Design review of an antibody Fv against a TF-B3 domain-containing protein

The target was a TF-B3 domain-containing protein from Malvaceae.

Target sequence: MELCSKILKRTDVEVRLSFPTATMRKHFRLDQEGGKSVDFKVTDKYAKVWPFRLYTRNNGHPKPVLTKGWINFVKKNKLRVGDKVIFFVHENGDQLGIRVQRNIKLLGQEHWAEYM

Starting Fv, with heavy (HC) and light (LC) chains each numbered sequentially: VH: QVQLQESGPGLVKPSETLSLTCTVSGGSISSDNYDWGWIRQPPGKGLEWIGSIFDLDFAFYNPSLKSRVTISVDTSKNQFSLKMNSMTAADTAVYYCARLLQDYYPDSGRRYPTDKEYWGQGTLVTVSS VL: QSALTQPPSVSGAPGQRVAISCTGSSAYIGPGRSVHWYQQLPRTAPKLLIYGKSNRPSGVPDRFSGSQSGTSASLVITGLQPEDEADYFCQSSEFILDHVVFGTGTKVTVL

The predicted pose of the binder on its target:
Amino acid sequence: MELCSKILKRTDVEVRLSFPTATMRKHFRLDQEGGKSVDFKVTDKYAKVWPFRLYTRNNGHPKPVLTKGWINFVKKNKLRVGDKVIFFVHENGDQLGIRVQRNIKLLGQEHWAEYM
Amino acid sequence: QVQLQESGPGLVKPSETLSLTCTVSGGSISSDNYDWGWIRQPPGKGLEWIGSIFDLDFAFYNPSLKSRVTISVDTSKNQFSLKMNSMTAADTAVYYCARLLQDYYPDSGRRYPTDKEYWGQGTLVTVSS
Amino acid sequence: QSALTQPPSVSGAPGQRVAISCTGSSAYIGPGRSVHWYQQLPRTAPKLLIYGKSNRPSGVPDRFSGSQSGTSASLVITGLQPEDEADYFCQSSEFILDHVVFGTGTKVTVL
């Protein structure tokens, strides 16, 4: 079950991931700690575990970000601007997964191909 | 073989900070994708996970202890450490360090990278006036 | 306050079968949650006995078996031996926040 996704912008590839996390946070109770940050684990399609830090900024419309761990994920998997990152619930309902799709053109038409 | 050894004081005064170190030999603390944990056991009671550190930098803590616990790594000494503030008599326990299995998939049929956990022998910490 | 509940004790004569239950909420035992089992002999560190529901590490006798269904897991010891007298703990984790929980523990007594 897909929870949220984002097409990566330059800042997402170079600094941190900023994206809508409300469904993911609620489903896995990531907001329950009362603090501004929470560390959590996801799995990729190769069963590798990736740790991330979710940081919730205190401004009128908080724009949560993945800070720690995110750029390491980008570099090791060679992500680029225009890739789509997807957070989803594994079929078991209790593990968070990450997938990446890459836009490709075939015969002049755009397609999303599974990259990782 | 990977071996873990706890070191630190056996006696701590109430309200003071416990500091324990786990020395890893026969393997590297820098190895990818392992949980390096601290577990305690009050005398005659069950096991309580305190916290773990993953990939050198990400510490995860038992919510009931999180406000007073810090786990850190010293890669140059191949060690990881526990600091626990505000000790009380209820914190008297045997403290273990361990390299714990990492769960990968919802279905238990997926491969674990190893079938081995490694535990220290444990060190008794008594909190007493 | 324990998320994983075990009976305080079970007993059996040598050669008999004993079973230890571990029950919890779906947050700790359920689809995608793998229960591990530990044996703790007197004055020793816990030893991994069963991992990932039902897998035995090398060196663990095949008279130890694990299973998991619904919000419950079970450790079964067949052919009970005097050396099996120990404390047994189940363990699970919440994967995302790495919240590790041990069961309340079960003392196995060999009569």

All structures and binding outcomes described here were computed, not measured.

The first design, LC I96H in CDR-L3, was predicted to bind more tightly than the starting Fv. Isoleucine had rested against target F28, F40, Q95 and L96. Histidine kept only F28 of these, preserved the main-chain hydrogen bond with target K41, and added a hydrogen bond to the F28 backbone. This suggested that the site rewarded a polar group despite its hydrophobic lining. The design became the current lead.

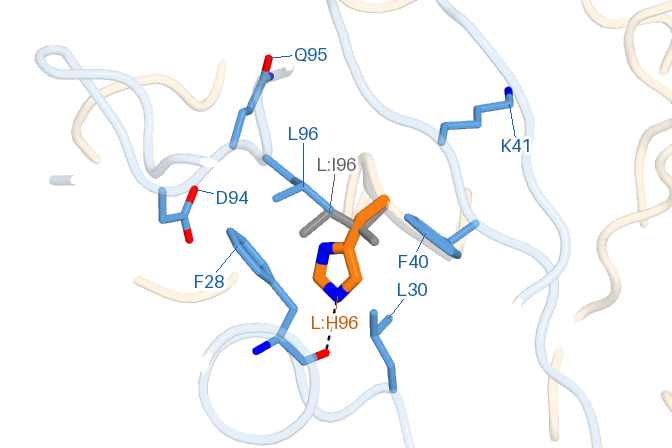
LC I96H among target F28, F40, K41 and L96, with the old side chain in gray, the new one in orange and target residues in blue. Each close-up shows one of several predicted models, with close polar atoms joined by dashes; the discussion ignores those that don't recur across predictions.

Next door, LC F95L made predicted affinity fall sharply. Phenylalanine had spread across target K41, V42, T43, V49 and Q95, whereas leucine held no lasting contact. The broad, flat ring probably covered this strand surface in a way that a smaller, branched side chain could not. LC F95 was retained.

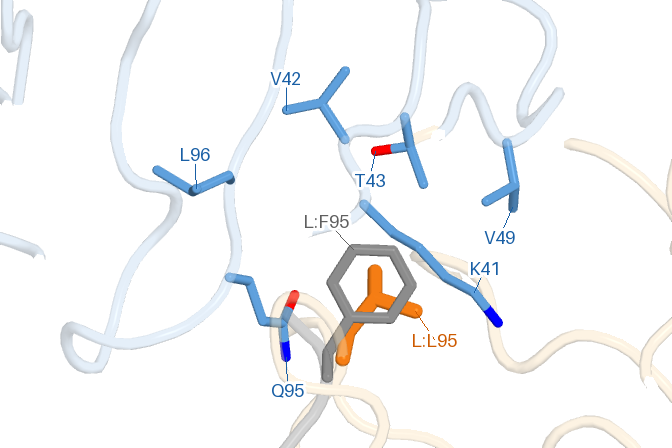
LC F95L beside target K41, V42, T43, V49 and Q95.

A design combining HC N33Y in CDR-H1 with HC D103N, S108A and R110H in CDR-H3 was a poorer predicted binder and was dropped. Tyrosine lost the asparagine's hydrogen bond to the backbone of target V49. Histidine lost the arginine's hydrogen bond to the target K45 backbone and its contacts with target Y46 and A47. The other two positions had only grazed the target. Either set of losses could have mattered, and this design did not separate them.

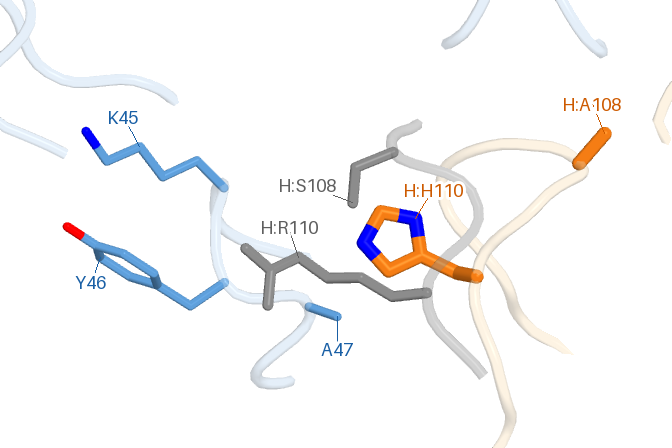
HC R110H and S108A near target K45, Y46 and A47.

LC E94L in CDR-L3 left predicted affinity about the same and was not adopted. Neither residue engaged the target consistently. HC R110 lost its contacts with target K45 and Y46 here too, which hinted that they contributed little.

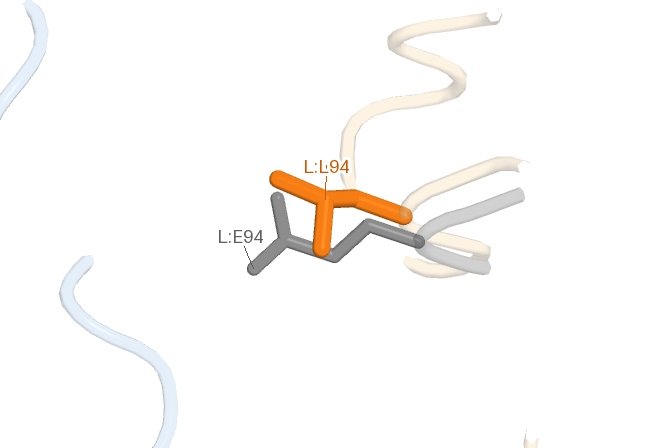
LC E94L, with no target residue near enough to be drawn.

Together, HC D57V, F60A and Y105P and LC R33T came out far behind in the prediction. In the current lead, HC D57 had hydrogen-bonded through its backbone to target K68, and HC F60 had covered target D39, F40 and K41. HC Y105 had touched target H90, and LC R33 had formed a salt bridge with target D94. The variant could not be placed reliably on the target, so its contacts offered no explanation. It was set aside.

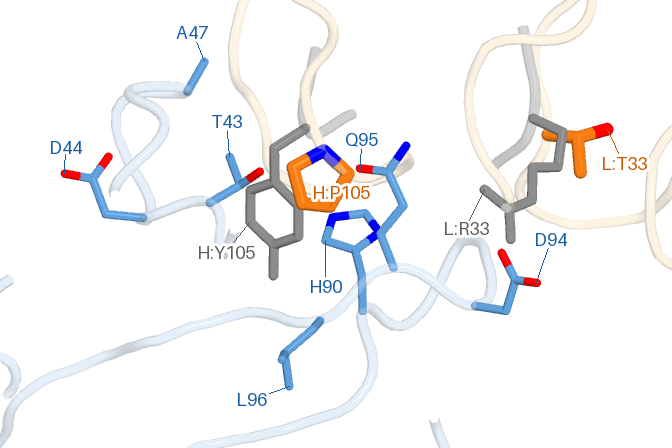
HC Y105P and LC R33T, overlaid on the current lead's pose, near target H90, D94 and Q95.

The design carrying HC D57W, F60T and P106Y with LC L97W was predicted to bind more weakly. HC W57 lay against target P51, F52 and K68 but lacked the backbone hydrogen bond to K68, and HC T60 gave up the phenylalanine's contacts. The backbone hydrogen bond at HC 106 moved from target N92 to Q95, LC 97 traded target L30 for R29, and HC F58 shifted from target F52 and K68 to F40 and K41. The added aromatic bulk apparently did not repay the disruption around CDR-H2, and the current lead stood.

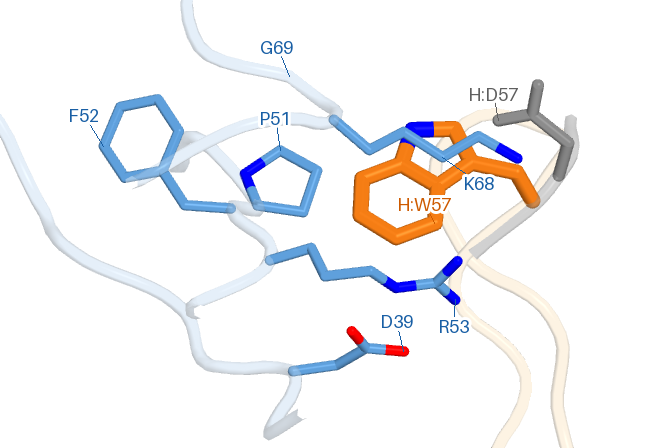
HC D57W beside target P51, F52 and K68.

On its own, HC F60M was expected to reduce affinity greatly and was rejected. No dependable binding arrangement emerged, so the methionine's contacts were unknown. Along with the alanine and threonine designs, this suggested that the target strand from D39 to K41 needed a rigid phenyl ring here, and that a flexible hydrophobic chain was not enough.

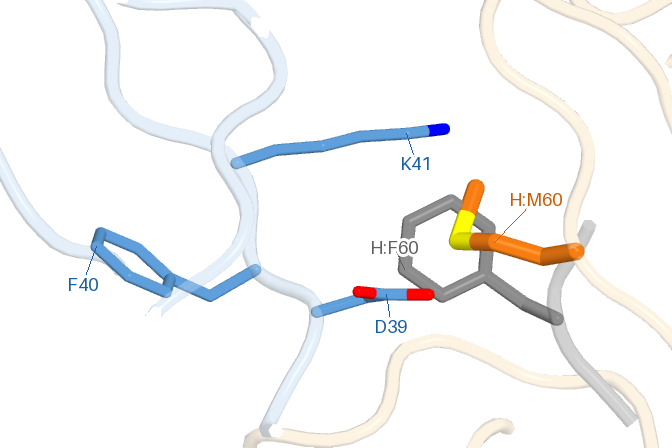
HC F60M with target D39, F40 and K41.

LC R33K in CDR-L1 came out level in the prediction. Lysine kept the positive charge and the salt bridge with target D94, which probably explained the tolerance. Elsewhere, LC E94 gained a salt bridge with target R29, while HC R110 let go of target K45 and Y46. The current lead was unchanged.

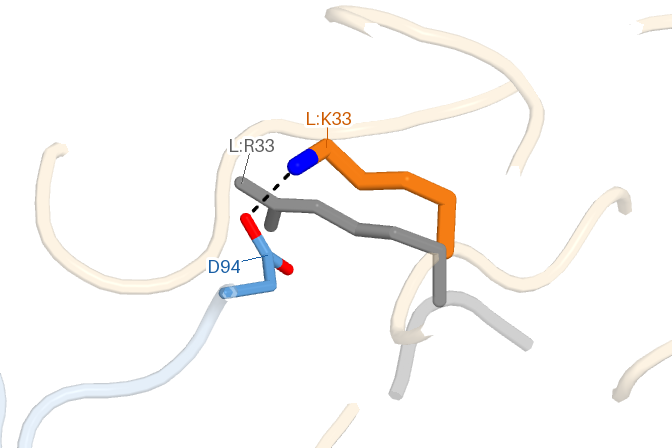
LC R33K next to target D94.

With HC D35E, D55Y and F58S plus LC L97F, predicted affinity fell steeply. The longer glutamate lost the salt bridge from HC 35 to target K41, and the hydrogen bond from HC Q102 to that lysine also vanished. HC F58 had spanned target D39, P51, F52, K68 and G69, but serine reached only P51. HC Y55 gained contacts along target K48 to P51, and LC 97 moved from target L30 to V38 and F40. The losses at target K41 and HC 58 plausibly outweighed these gains, though neither was tested alone. None of the substitutions was kept.

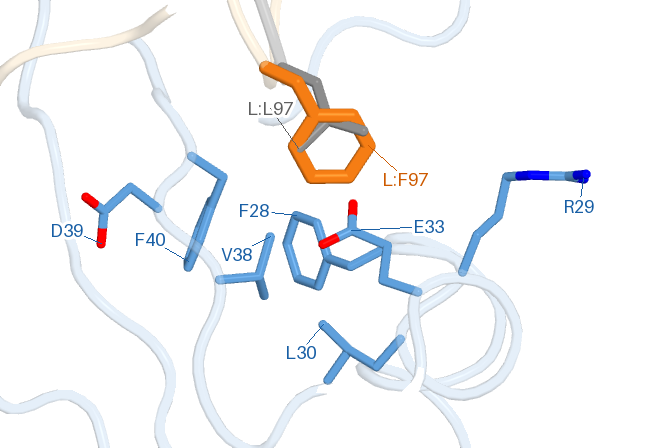
LC L97F among target L30, V38 and F40.

HC Y104M combined with LC R33K, E94L and H96K gave a better predicted binder. LC K96 kept the contact with target F28 and the main-chain bond with target K41. It lost histidine's bond to the F28 backbone but formed hydrogen bonds with target H27, the G93 backbone and, through its own backbone, D94. HC M104 settled against target A47 and V49, whereas tyrosine had only brushed target Q95. The backbones of LC P31 and F95 also gained bonds to target N92 and D94, respectively. Since LC R33K and E94L had each been neutral alone, the other two substitutions were likelier contributors, but neither was isolated. All four passed into the current lead.

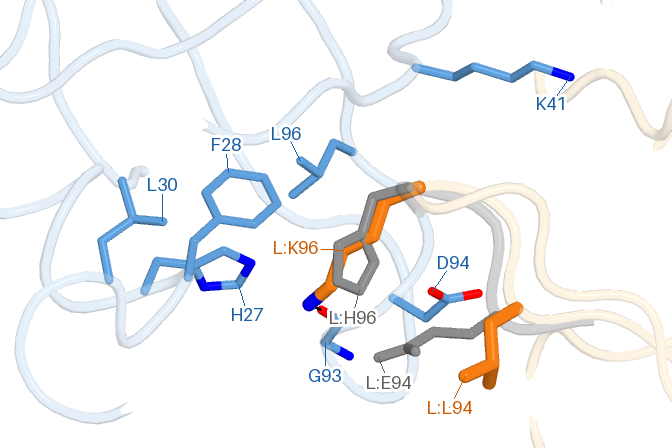
LC H96K and E94L near target H27, F28, K41, G93 and D94.

HC E117D in CDR-H3 was predicted to bind more weakly and was not kept. Neither acid made steady contact with the target. HC F60 lost its contact with target F40, but the contacts did not clearly explain the result.

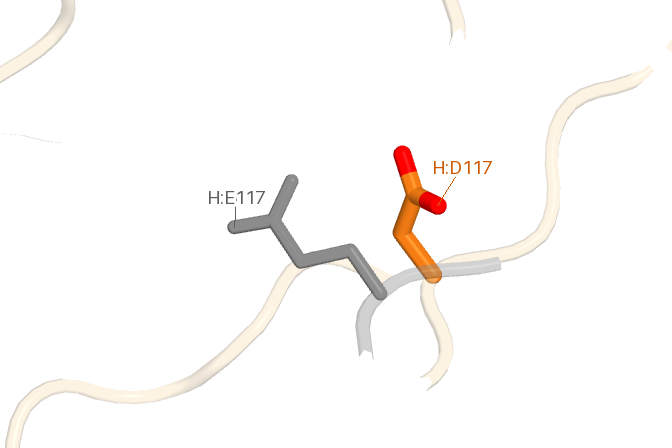
HC E117D, with no target residue within drawing range.

LC D98G in CDR-L3 raised predicted affinity and joined the current lead. Aspartate had formed a salt bridge with target K41, while glycine scarcely reached it, so the contacts alone did not account for the gain. HC D35 already paired with that lysine, and a second acid may have cost more to desolvate than it returned. Glycine may also have relaxed the loop.

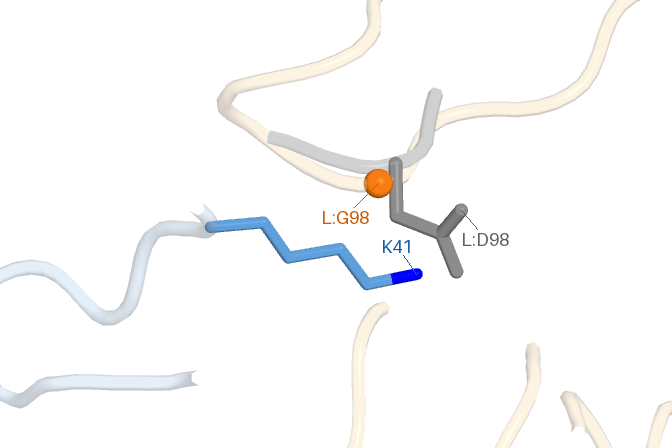
LC D98G beside target K41.

LC K96I, which restored the starting residue, came out far behind the current lead in the prediction. Isoleucine touched target F28, F40 and L96 and made main-chain bonds with target K41 and D94, but the bonds to target H27 and G93 disappeared. So did the bond from LC P31 to target N92. This single substitution showed the value of lysine, probably because its long chain could lie along hydrophobic residues while its amine reached polar partners. LC K96 stayed.

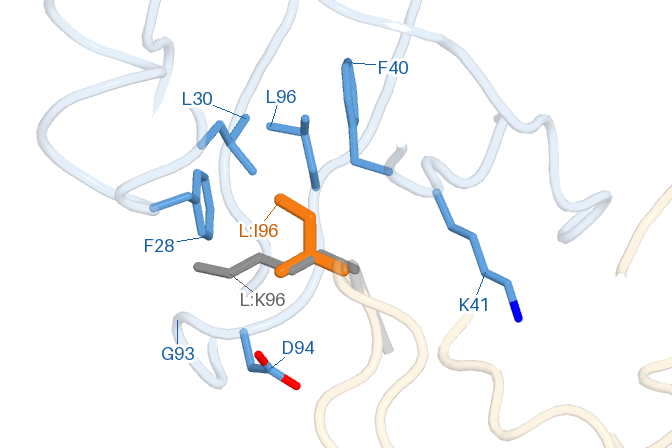
LC K96I among target F28, F40, K41, G93, D94 and L96.

A design with HC N33Y and F60H and LC F95I and K96I was a much poorer predicted binder. HC Y33 again lost the bond to the target V49 backbone. HC H60 hydrogen-bonded to the target D39 backbone but left F40 and K41. LC I95 retained only target Q95, and LC I96 made none of the hydrogen bonds seen with lysine. LC K96I had already been costly alone, so the share of the others was uncertain. The design was discarded.

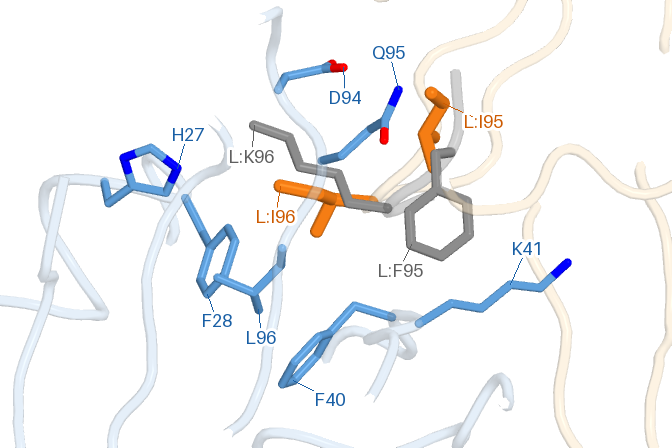
LC K96I and F95I with target H27, F28, K41, D94, Q95 and L96.

HC N33I was expected to reduce affinity and was not carried forward. Asparagine had touched target V49 and hydrogen-bonded to its backbone. Isoleucine, whose side chain cannot form that bond, made no stable contact, and HC Q102 lost its bond to target K41. As in the tyrosine designs, the small polar amide seemed better suited to this exposed backbone.

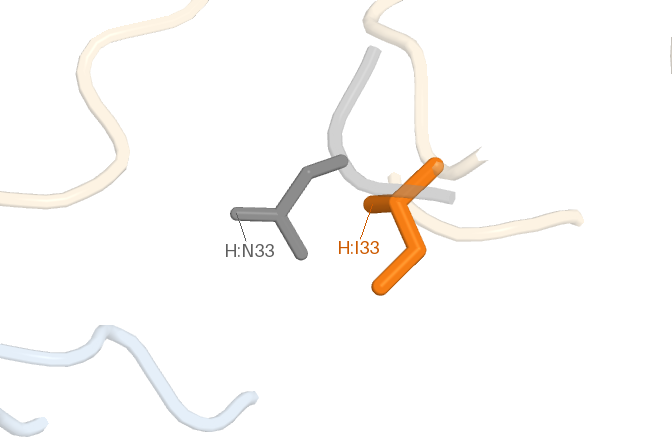
HC N33I, with the earlier binder overlaid on the new pose and no target residue close enough to be drawn.

The best design overall carried HC Y104M and LC R33K, E94L, I96K and D98G relative to the starting Fv. It was predicted to bind far more tightly than the start, and its interface was modelled with confidence.

Final sequence: VH: QVQLQESGPGLVKPSETLSLTCTVSGGSISSDNYDWGWIRQPPGKGLEWIGSIFDLDFAFYNPSLKSRVTISVDTSKNQFSLKMNSMTAADTAVYYCARLLQDMYPDSGRRYPTDKEYWGQGTLVTVSS VL: QSALTQPPSVSGAPGQRVAISCTGSSAYIGPGKSVHWYQQLPRTAPKLLIYGKSNRPSGVPDRFSGSQSGTSASLVITGLQPEDEADYFCQSSLFKLGHVVFGTGTKVTVL

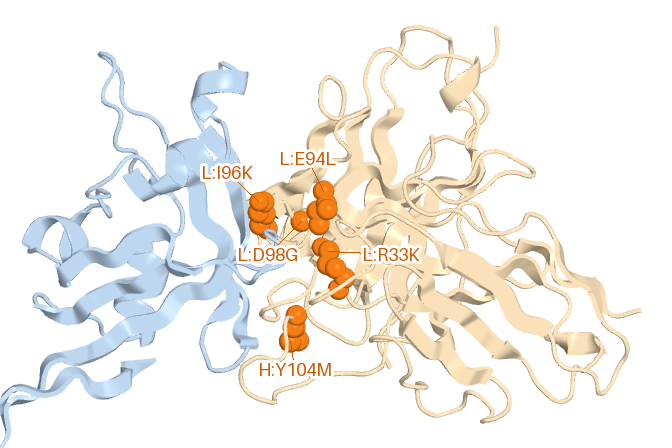
The whole final complex, with the target in pale blue, the binder in pale orange and side chains that differ from the start as orange spheres.

Overall, the predictions favored a binder that laid aromatic rings across the target's strands and placed hydrogen-bonding groups around them. Phenylalanine was preferred at LC 95 and HC 60, where single substitutions were very costly, and probably at HC 58, which was changed only in combination. LC 96 favored a polar side chain, with lysine reaching target H27 and G93. HC 33 favored asparagine against the target V49 backbone, and LC 33 accepted either arginine or lysine opposite target D94. Target K41 remained paired with HC D35 and Q102, while glycine did better than another acid at LC 98. The predictions argued against replacing those phenylalanines, putting isoleucine at LC 96 or HC 33, or shortening HC E117, and designs that added large aromatics elsewhere while giving up the central rings came out behind.